# Nanobody variants against a sigma factor 70 region 4 domain protein

The target was the RNA polymerase sigma factor 70 region 4 type 2 domain-containing protein from Bianquea renquensis.

Target sequence: MFPVLGKEVIVDNERLTKALLKLPKLYREVLLLYYFLGYRDEAIGRLYGRCRSTINHRRSMALKRLRKEWEKLKHEE

Starting nanobody, numbered sequentially along the chain: QVQLVESGGGSVQAGGSLRLSCAASGKISDLIGVGWFRQAPGKEREGVAALIVLLRRAYYADSVKGRFTVSLDNAKNTVYLQMNSLKPEDTALYYCAADEDNIDPTLRPDDYAYWGQGTQVTVSA

Modelled complex:
């Protein structure tokens, strides 16, 4: 379970949970808001006081970083 | 290089169920997105479902939401499409598609690099 801006997101995969925890908080939150809670980049921008393009870029970088952490964890298991 | 093979198509009466399989012959751990598409005669290919493998999150076209479910079996390198409450308008050739680089796949065919040959689903009234 991940708290995000007063909401709760449930992630029921142990490796994904560990990978998400390794991300910077703002990266993790953008992924949870967009992919789990259905917010669009513009709406996320309103929540953080940032424009849509900044959120889009942050989301792209967050996904790339998540893949890197996922691969590291796969090798440790 | 990923090769995709669909199976599980067939004929069923309206209200019935089918489960399609998409087996990957490459390293499925390298796949980031998998999509299911369909094409009925005389119509354009349309997206049915997309799975963001890394996030284990699926997205569905409105016309199938609540009836179709995507799932993943990592051990078998296989993605499934469970189709329930089938309707005659679901009749189509169903394709599996995948991509290794696009980590934000959509229901757009252009977002996918690899395609299967398709499996026919026919739903009779």
């Amino acid at each position: 379970m991940f708290p995000v801006l007063g909401k709760e997101v449930i992630v029921d995969n142990e490796r994904l949970t560990k990978a998400l925890l390794k991300l910077p908080k703002l990266y993790r939150e953008v992924l949870l808001l967009y992919y789990f809670l259905g917010y669009r980049d513009e709406a996320i921008g309103r929540l953080y006081g940032r424009c849509r393009s900044t959120i889009n870029h942050r989301r792209s970088m967050a996904l790339k970083r998540l893949r890197k952490e996922w691969e590291k964890l796969k090798h440790e298991e | 290089q990923v090769q995709l093979v669909e199976s599980g198509g067939g004929s069923v009466q309206a209200g019935g169920s089918l489960r399609l399989s998409c087996a990957a012959s490459g390293k499925i751990s390298d796949l980031i997105g998998v999509g299911w598409f369909r094409q009925a005669p005389g119509k354009e290919r349309e997206g049915v479902a997309a799975l963001i493998v890394l996030l284990r999150r699926a997205y569905y076209a409105d016309s199938v939401k609540g009836r179709f479910t995507v799932s993943l079996d990592n051990a078998k390198n296989t993605v499934y499409l469970q189709m329930n409450s089938l309707k005659p308008e679901d009749t189509a050739l169903y394709y599996c598609a995948a991509d290794e680089d696009n980590i934000d796949p959509t229901l757009r065919p252009d977002d996918y690099a690899y395609w299967g040959q398709g499996t026919q689903v026919t739903v009779s009234a």

All structures and outcomes here come from computed predictions, not from measurements of binding.

## I103T

The first change, I103T in CDR3, was strongly favored by the calculation over the starting design. Isoleucine had packed against target L63 and K64. Threonine packed against S60 and L63, hydrogen-bonded to R59, and bonded through its backbone to Y35 and R59. A small side chain with both a hydroxyl and a methyl probably suited this partly polar patch.

Contacts also shifted elsewhere: binder K27 and S29 engaged target E71, and S29 reached R67, while binder I32, L54 and E100 lost contacts. This variant became the reference.

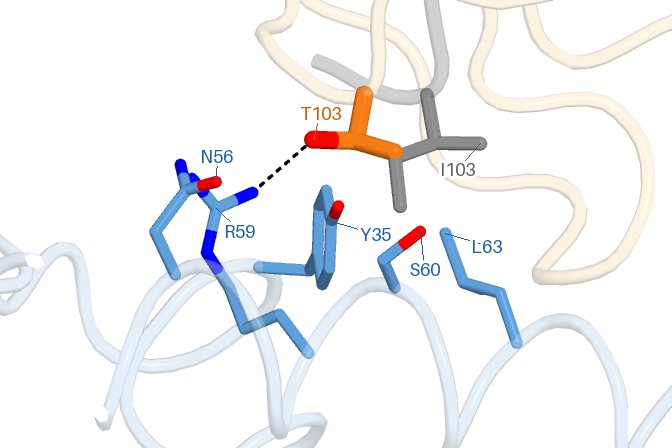
I103T beside target Y35, R59, S60 and L63, with the old binder laid onto the new pose (old side chain gray, new orange, target blue). Here and below, any dashes link polar atoms that lie close in one sampled model; a bond that most other predictions lack is treated as absent in the text.

## I32K and R57V

The calculation heavily disfavored I32K in CDR1 combined with R57V in CDR2. Binder I32 had only grazed target L63 and R67, while R57 had hydrogen-bonded to the backbone of target Y35 and packed against F36. The variant could not be placed with confidence. Valine cannot make that side-chain bond, and lysine might be repelled by R67, but either change could have been responsible.

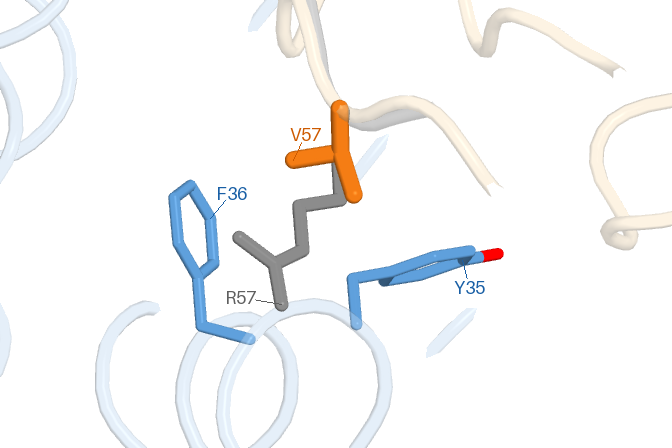
R57V with target Y35 and F36.

## P105R

P105R, in CDR3, was favored by the calculation. Proline had simply rested against target Y34. Arginine kept that packing, extended it to G38, and hydrogen-bonded to the backbone of Y34, G38 and Y39, while its own backbone bonded to Y34. Its long side chain, tipped with hydrogen-bond donors, seemed well matched to the exposed backbone of this target loop.

Binder L54 also gained packing on target L66 and W70, and R57 bonded to the F36 backbone, although the E71 contacts and L55's contact with L66 disappeared. The reference now carried I103T and P105R.

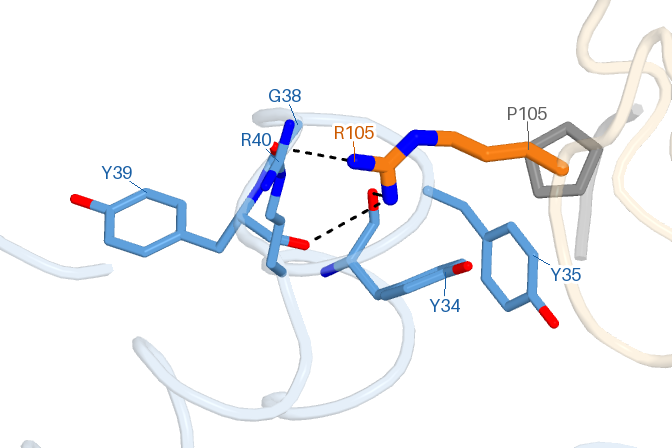
P105R beside target Y34, G38 and Y39.

## L55Y and D104L

Pairing L55Y in CDR2 with D104L in CDR3 was strongly disfavored. Binder L55 had nestled against target Y35, F36 and L63, and D104 had formed a salt bridge with target R59, despite lying near the like-charged D41. No reliable pose emerged. Crowding by tyrosine and loss of the salt bridge were both plausible causes.

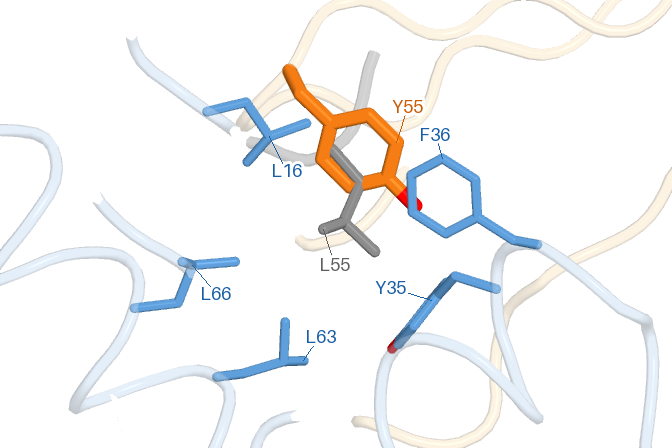
L55Y near target Y35, F36, L63 and L66.

## L54E

With L54E in CDR2, the calculation came out heavily against the variant. Leucine had packed against target L66, R67 and W70. Glutamate retained only R67, with which it formed a salt bridge. The new charge pair apparently could not repay the lost hydrophobic contact.

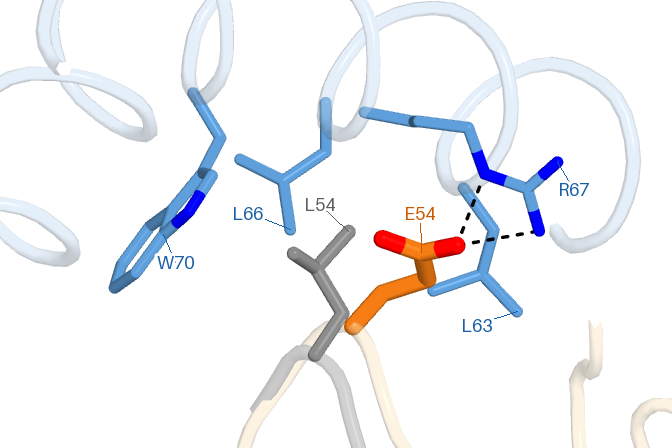
L54E with target L66, R67 and W70.

## L55R

L55R was also strongly disfavored. Leucine's packing against target Y35, F36 and L63 gave way to a complex with no dependable arrangement. A long, charged side chain was probably a poor fit for this hydrophobic patch.

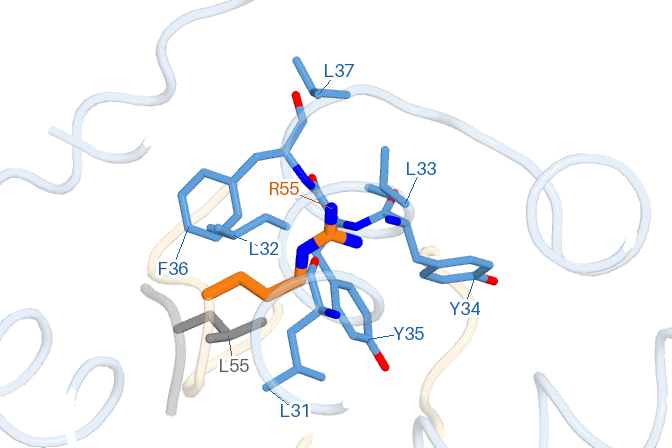
L55R near target Y34, Y35 and F36, with the variant laid onto the earlier design's pose.

## I32Q

The calculation disfavored I32Q by a wide margin. Where isoleucine had brushed target L63 and R67, glutamine hydrogen-bonded to R67. However, binder L55 and R57 each lost a contact with target F36, and T103 lost its packing on S60. The added bond may have come at the expense of the fit elsewhere.

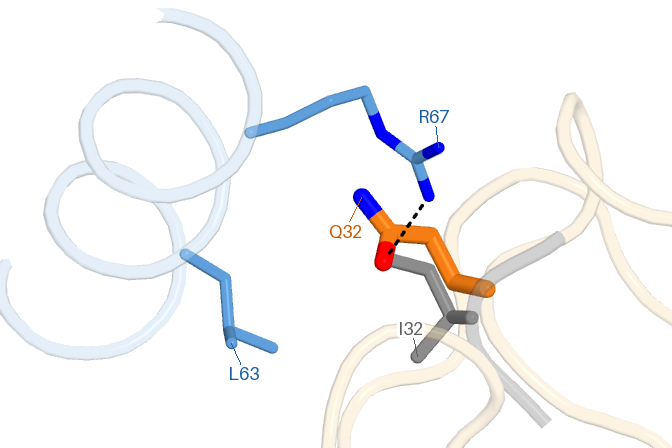
I32Q with target L63 and R67.

## R105M

R105M was disfavored by the calculation. Methionine kept the bond from its own backbone to target Y34 and packed against Y34 and Y35, but could not replace arginine's side-chain bonds to the backbone of Y34, G38 and Y39. Binder Y59 also lost its bond to the Y35 backbone. Length and packing alone seemed insufficient here.

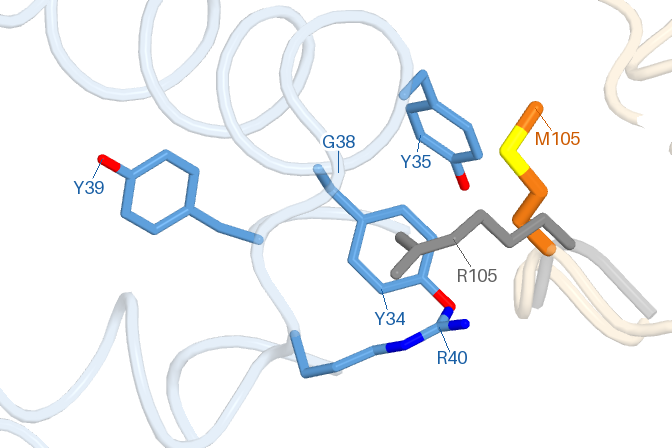
R105M beside target Y34, Y35, G38 and Y39.

## L55I and T103A

Together, L55I and T103A were heavily disfavored. Isoleucine still packed against target Y35 and F36, but not L63. Alanine kept its backbone bond to Y35 while losing threonine's contacts with R59, S60 and L63. Binder D104 also exchanged its salt bridge with target R59 for a hydrogen bond to Y34. Losing hold of R59 may have mattered, though neither change was isolated.

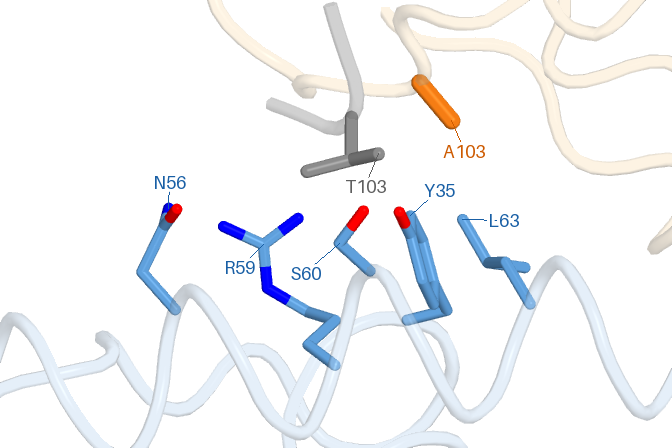
T103A with target Y35, R59, S60 and L63.

## Y59L

The calculation strongly disfavored Y59L in CDR2. The binder's tyrosine had hydrogen-bonded to the backbone of target Y35, whereas leucine made no lasting contact. This suggested that the position needed tyrosine's reach and hydroxyl group.

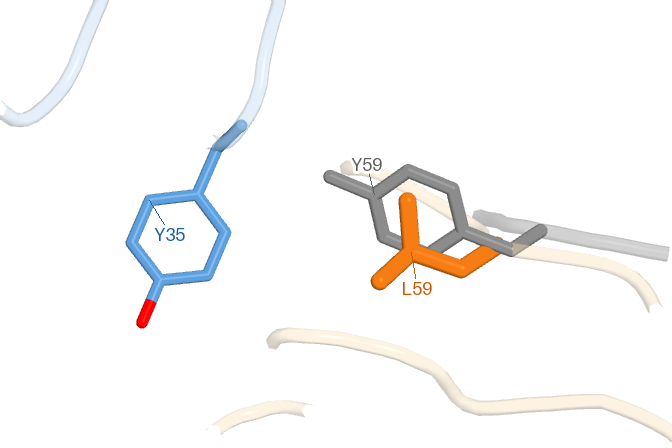
Y59L with target Y35.

## T103S

T103S was disfavored by a large margin. Serine preserved threonine's hydrogen bonds to target Y35 and R59, but no longer packed against S60 and L63. Binder R57 also lost its bond to the target F36 backbone. Since serine is threonine without the methyl, that small group probably supplied important packing.

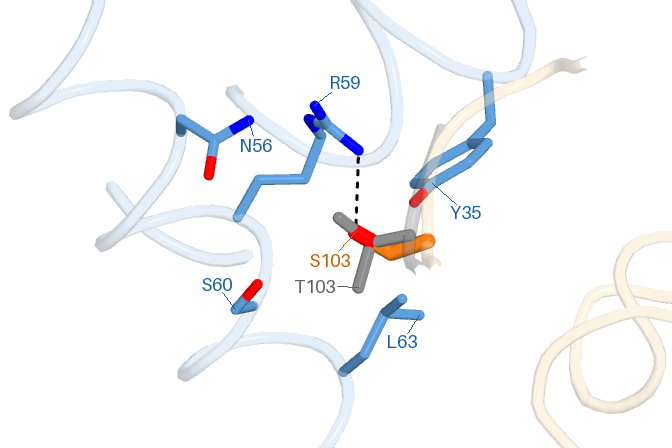
T103S with target Y35, R59, S60 and L63.

## Y59V and D104Q

The combination of Y59V and D104Q was strongly disfavored by the calculation. Valine, like leucine before it, lost the bond to the target Y35 backbone. Glutamine hydrogen-bonded to target N56 in place of the R59 salt bridge, and neighboring binder T103 lost its bonds to Y35 and R59. With both loops affected, the cost could not be assigned to one change.

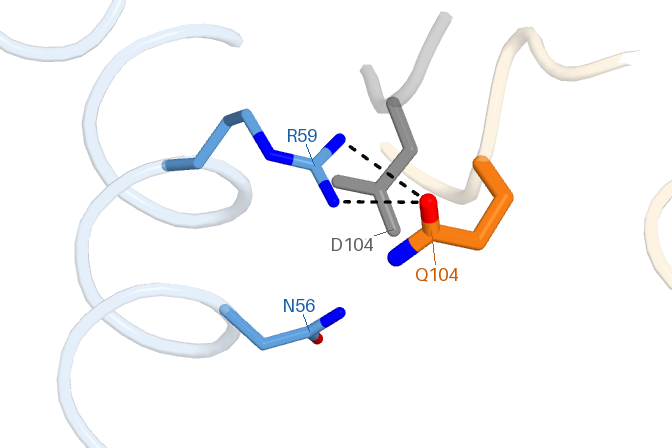
D104Q with target N56 and R59, with the old binder laid onto the new pose.

## R56G and R105M

The calculation weighed heavily against R56G in CDR2 together with R105M. Binder R56 had lightly touched target N13 and W70, and glycine made no stable contact. Methionine again lacked arginine's side-chain bonds to the target loop, and binder R57 and Y59 lost bonds to the backbone of target F36 and Y35, respectively. The penalty exceeded that of R105M alone, so glycine probably added a cost, perhaps by loosening CDR2.

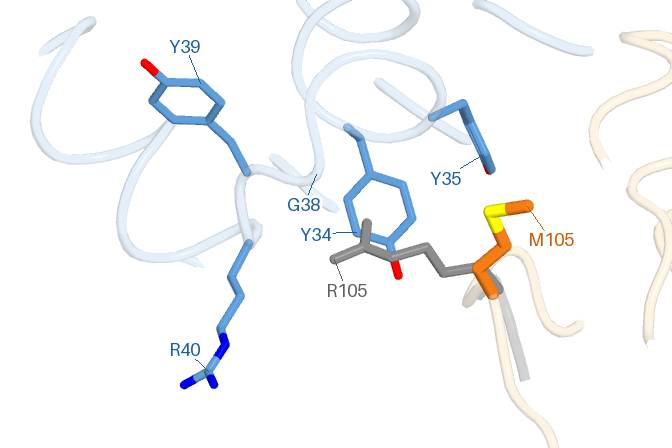
R105M, from the variant also carrying R56G, beside target Y34, Y35, G38 and Y39.

## T103D

T103D was heavily disfavored. Aspartate kept the backbone bonds to target Y35 and R59 and the packing on L63, while forming a salt bridge with R59 and a hydrogen bond to S60. Yet binder L55 and R57 each lost a contact with target F36. The local contacts did not explain the result, although a second negative charge beside binder D104 might have been unfavorable.

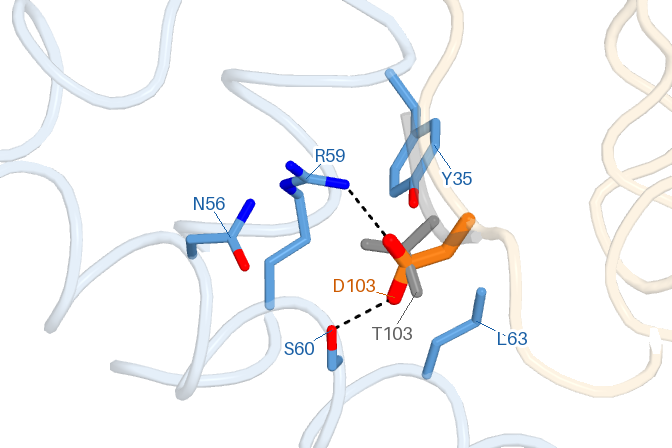
T103D with target Y35, R59, S60 and L63.

## D30S

D30S, in CDR1, was neither favored nor disfavored by the calculation. Aspartate and serine both only skimmed target R67, suggesting that the charge contributed little. The reference kept D30.

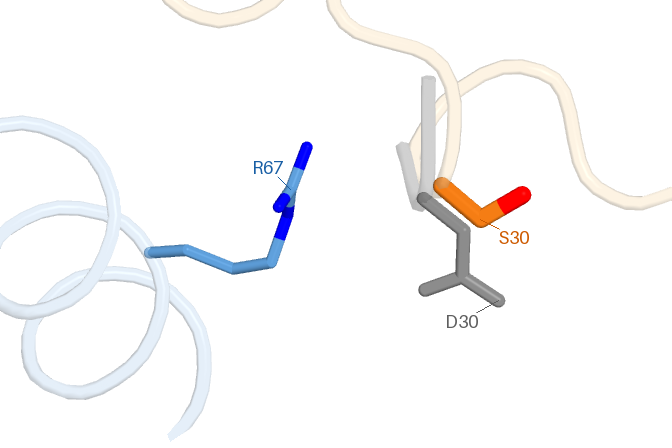
D30S with target R67.

## T103H

The calculation disfavored T103H. Histidine retained the backbone bonds to target Y35 and R59, packed against R59, S60 and L63, and hydrogen-bonded to target N56. Threonine's side-chain bond to R59 was gone, as was the bond from binder R57 to the target F36 backbone. Retained packing may explain why histidine cost less than serine, though its bulky ring seemed a poorer fit than threonine.

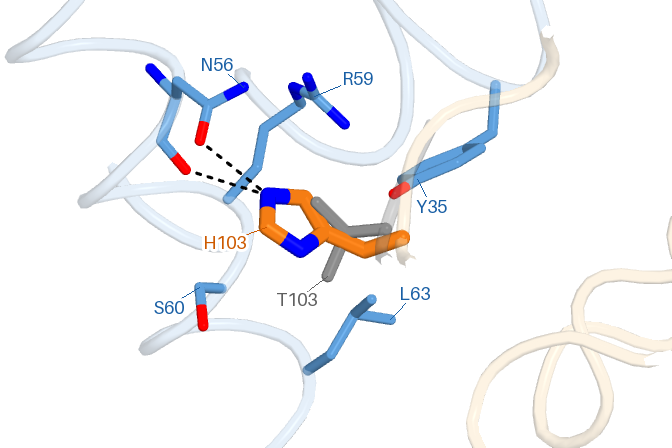
T103H with target Y35, N56, R59, S60 and L63.

## R105Q

R105Q was likewise disfavored. Glutamine kept the bond from its backbone to target Y34 and packed against Y35, but made none of arginine's side-chain bonds to Y34, G38 and Y39. Polarity alone was apparently not enough without arginine's reach and charged tip.

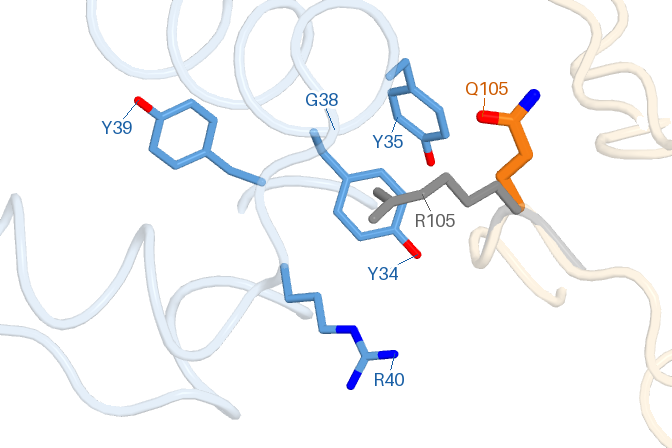
R105Q beside target Y34, Y35, G38 and Y39.

## L54M

For L54M, the calculation was strongly unfavorable. Methionine packed against target L66, R67 and W70, just as leucine had, and binder R105 lost the bond from its backbone to target Y34. The contacts offered little explanation for so large a penalty, though leucine's branched shape may have mattered.

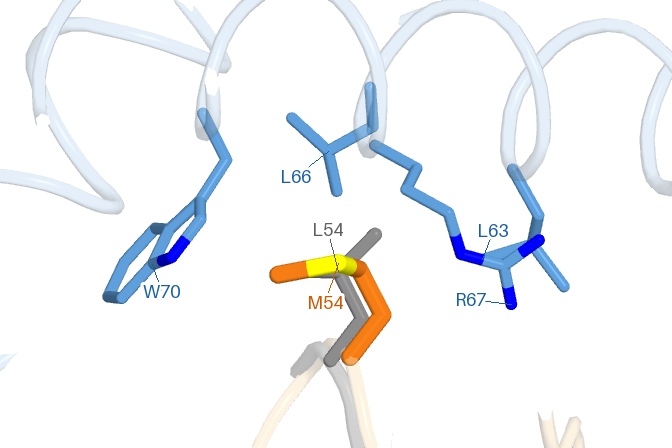
L54M with target L66, R67 and W70.

## L55V and R56L

L55V with R56L was favored by the calculation. Valine kept the packing against target Y35 and F36 but gave up L63. Leucine at binder position 56 packed against target N13 and L16, where arginine had only brushed N13 and W70. Binder L54 shifted from target L66 and W70 to L63, D30 gained a backbone bond to R67, and R57 lost its bond to the F36 backbone.

The smaller valine may have let CDR2 settle differently while leucine reached new hydrophobic surface, but neither change could be credited alone. This variant became the reference.

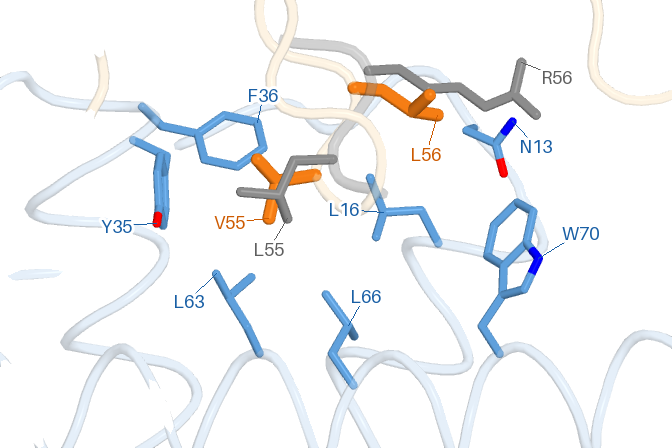
L55V and R56L with target N13, L16, Y35, F36 and L63.

## The final design

The best design overall carried L55V, R56L, T103 from I103T, and R105 from P105R. The calculation strongly favored it over the start, and its interface was predicted with confidence.

Final sequence: QVQLVESGGGSVQAGGSLRLSCAASGKISDLIGVGWFRQAPGKEREGVAALIVLVLRAYYADSVKGRFTVSLDNAKNTVYLQMNSLKPEDTALYYCAADEDNTDRTLRPDDYAYWGQGTQVTVSA

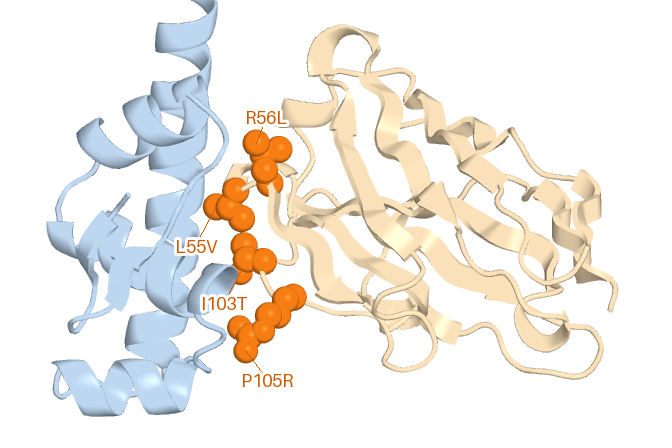
The final complex, with the target pale blue, the binder pale orange and side chains that differ from the start as orange spheres.

## What the predictions favor against this target

In CDR3, the predictions favor threonine at 103, which combined hydrogen bonding to target R59 with packing on S60 and L63. They favor arginine at 105 for reaching the backbone of target Y34, G38 and Y39. Binder D104 supplied a salt bridge to R59, although it was only ever replaced alongside other changes.

In CDR2, they favor branched hydrophobic side chains: L54 against target L63 and R67, and the V55 and L56 pair against Y35, F36, N13 and L16. Binder I52 also packed on target Y35, whose backbone bonded to binder R57 and Y59. In the final model, CDR1 added contacts from K27, S29 and D30 to target R67 and E71.

The predictions argue against charge at binder 54 or 55, glutamine at 32, and removing the tyrosine at 59. Even the conservative T103S and L54M were costly, and new salt bridges or hydrogen bonds did not rescue variants that lost packing.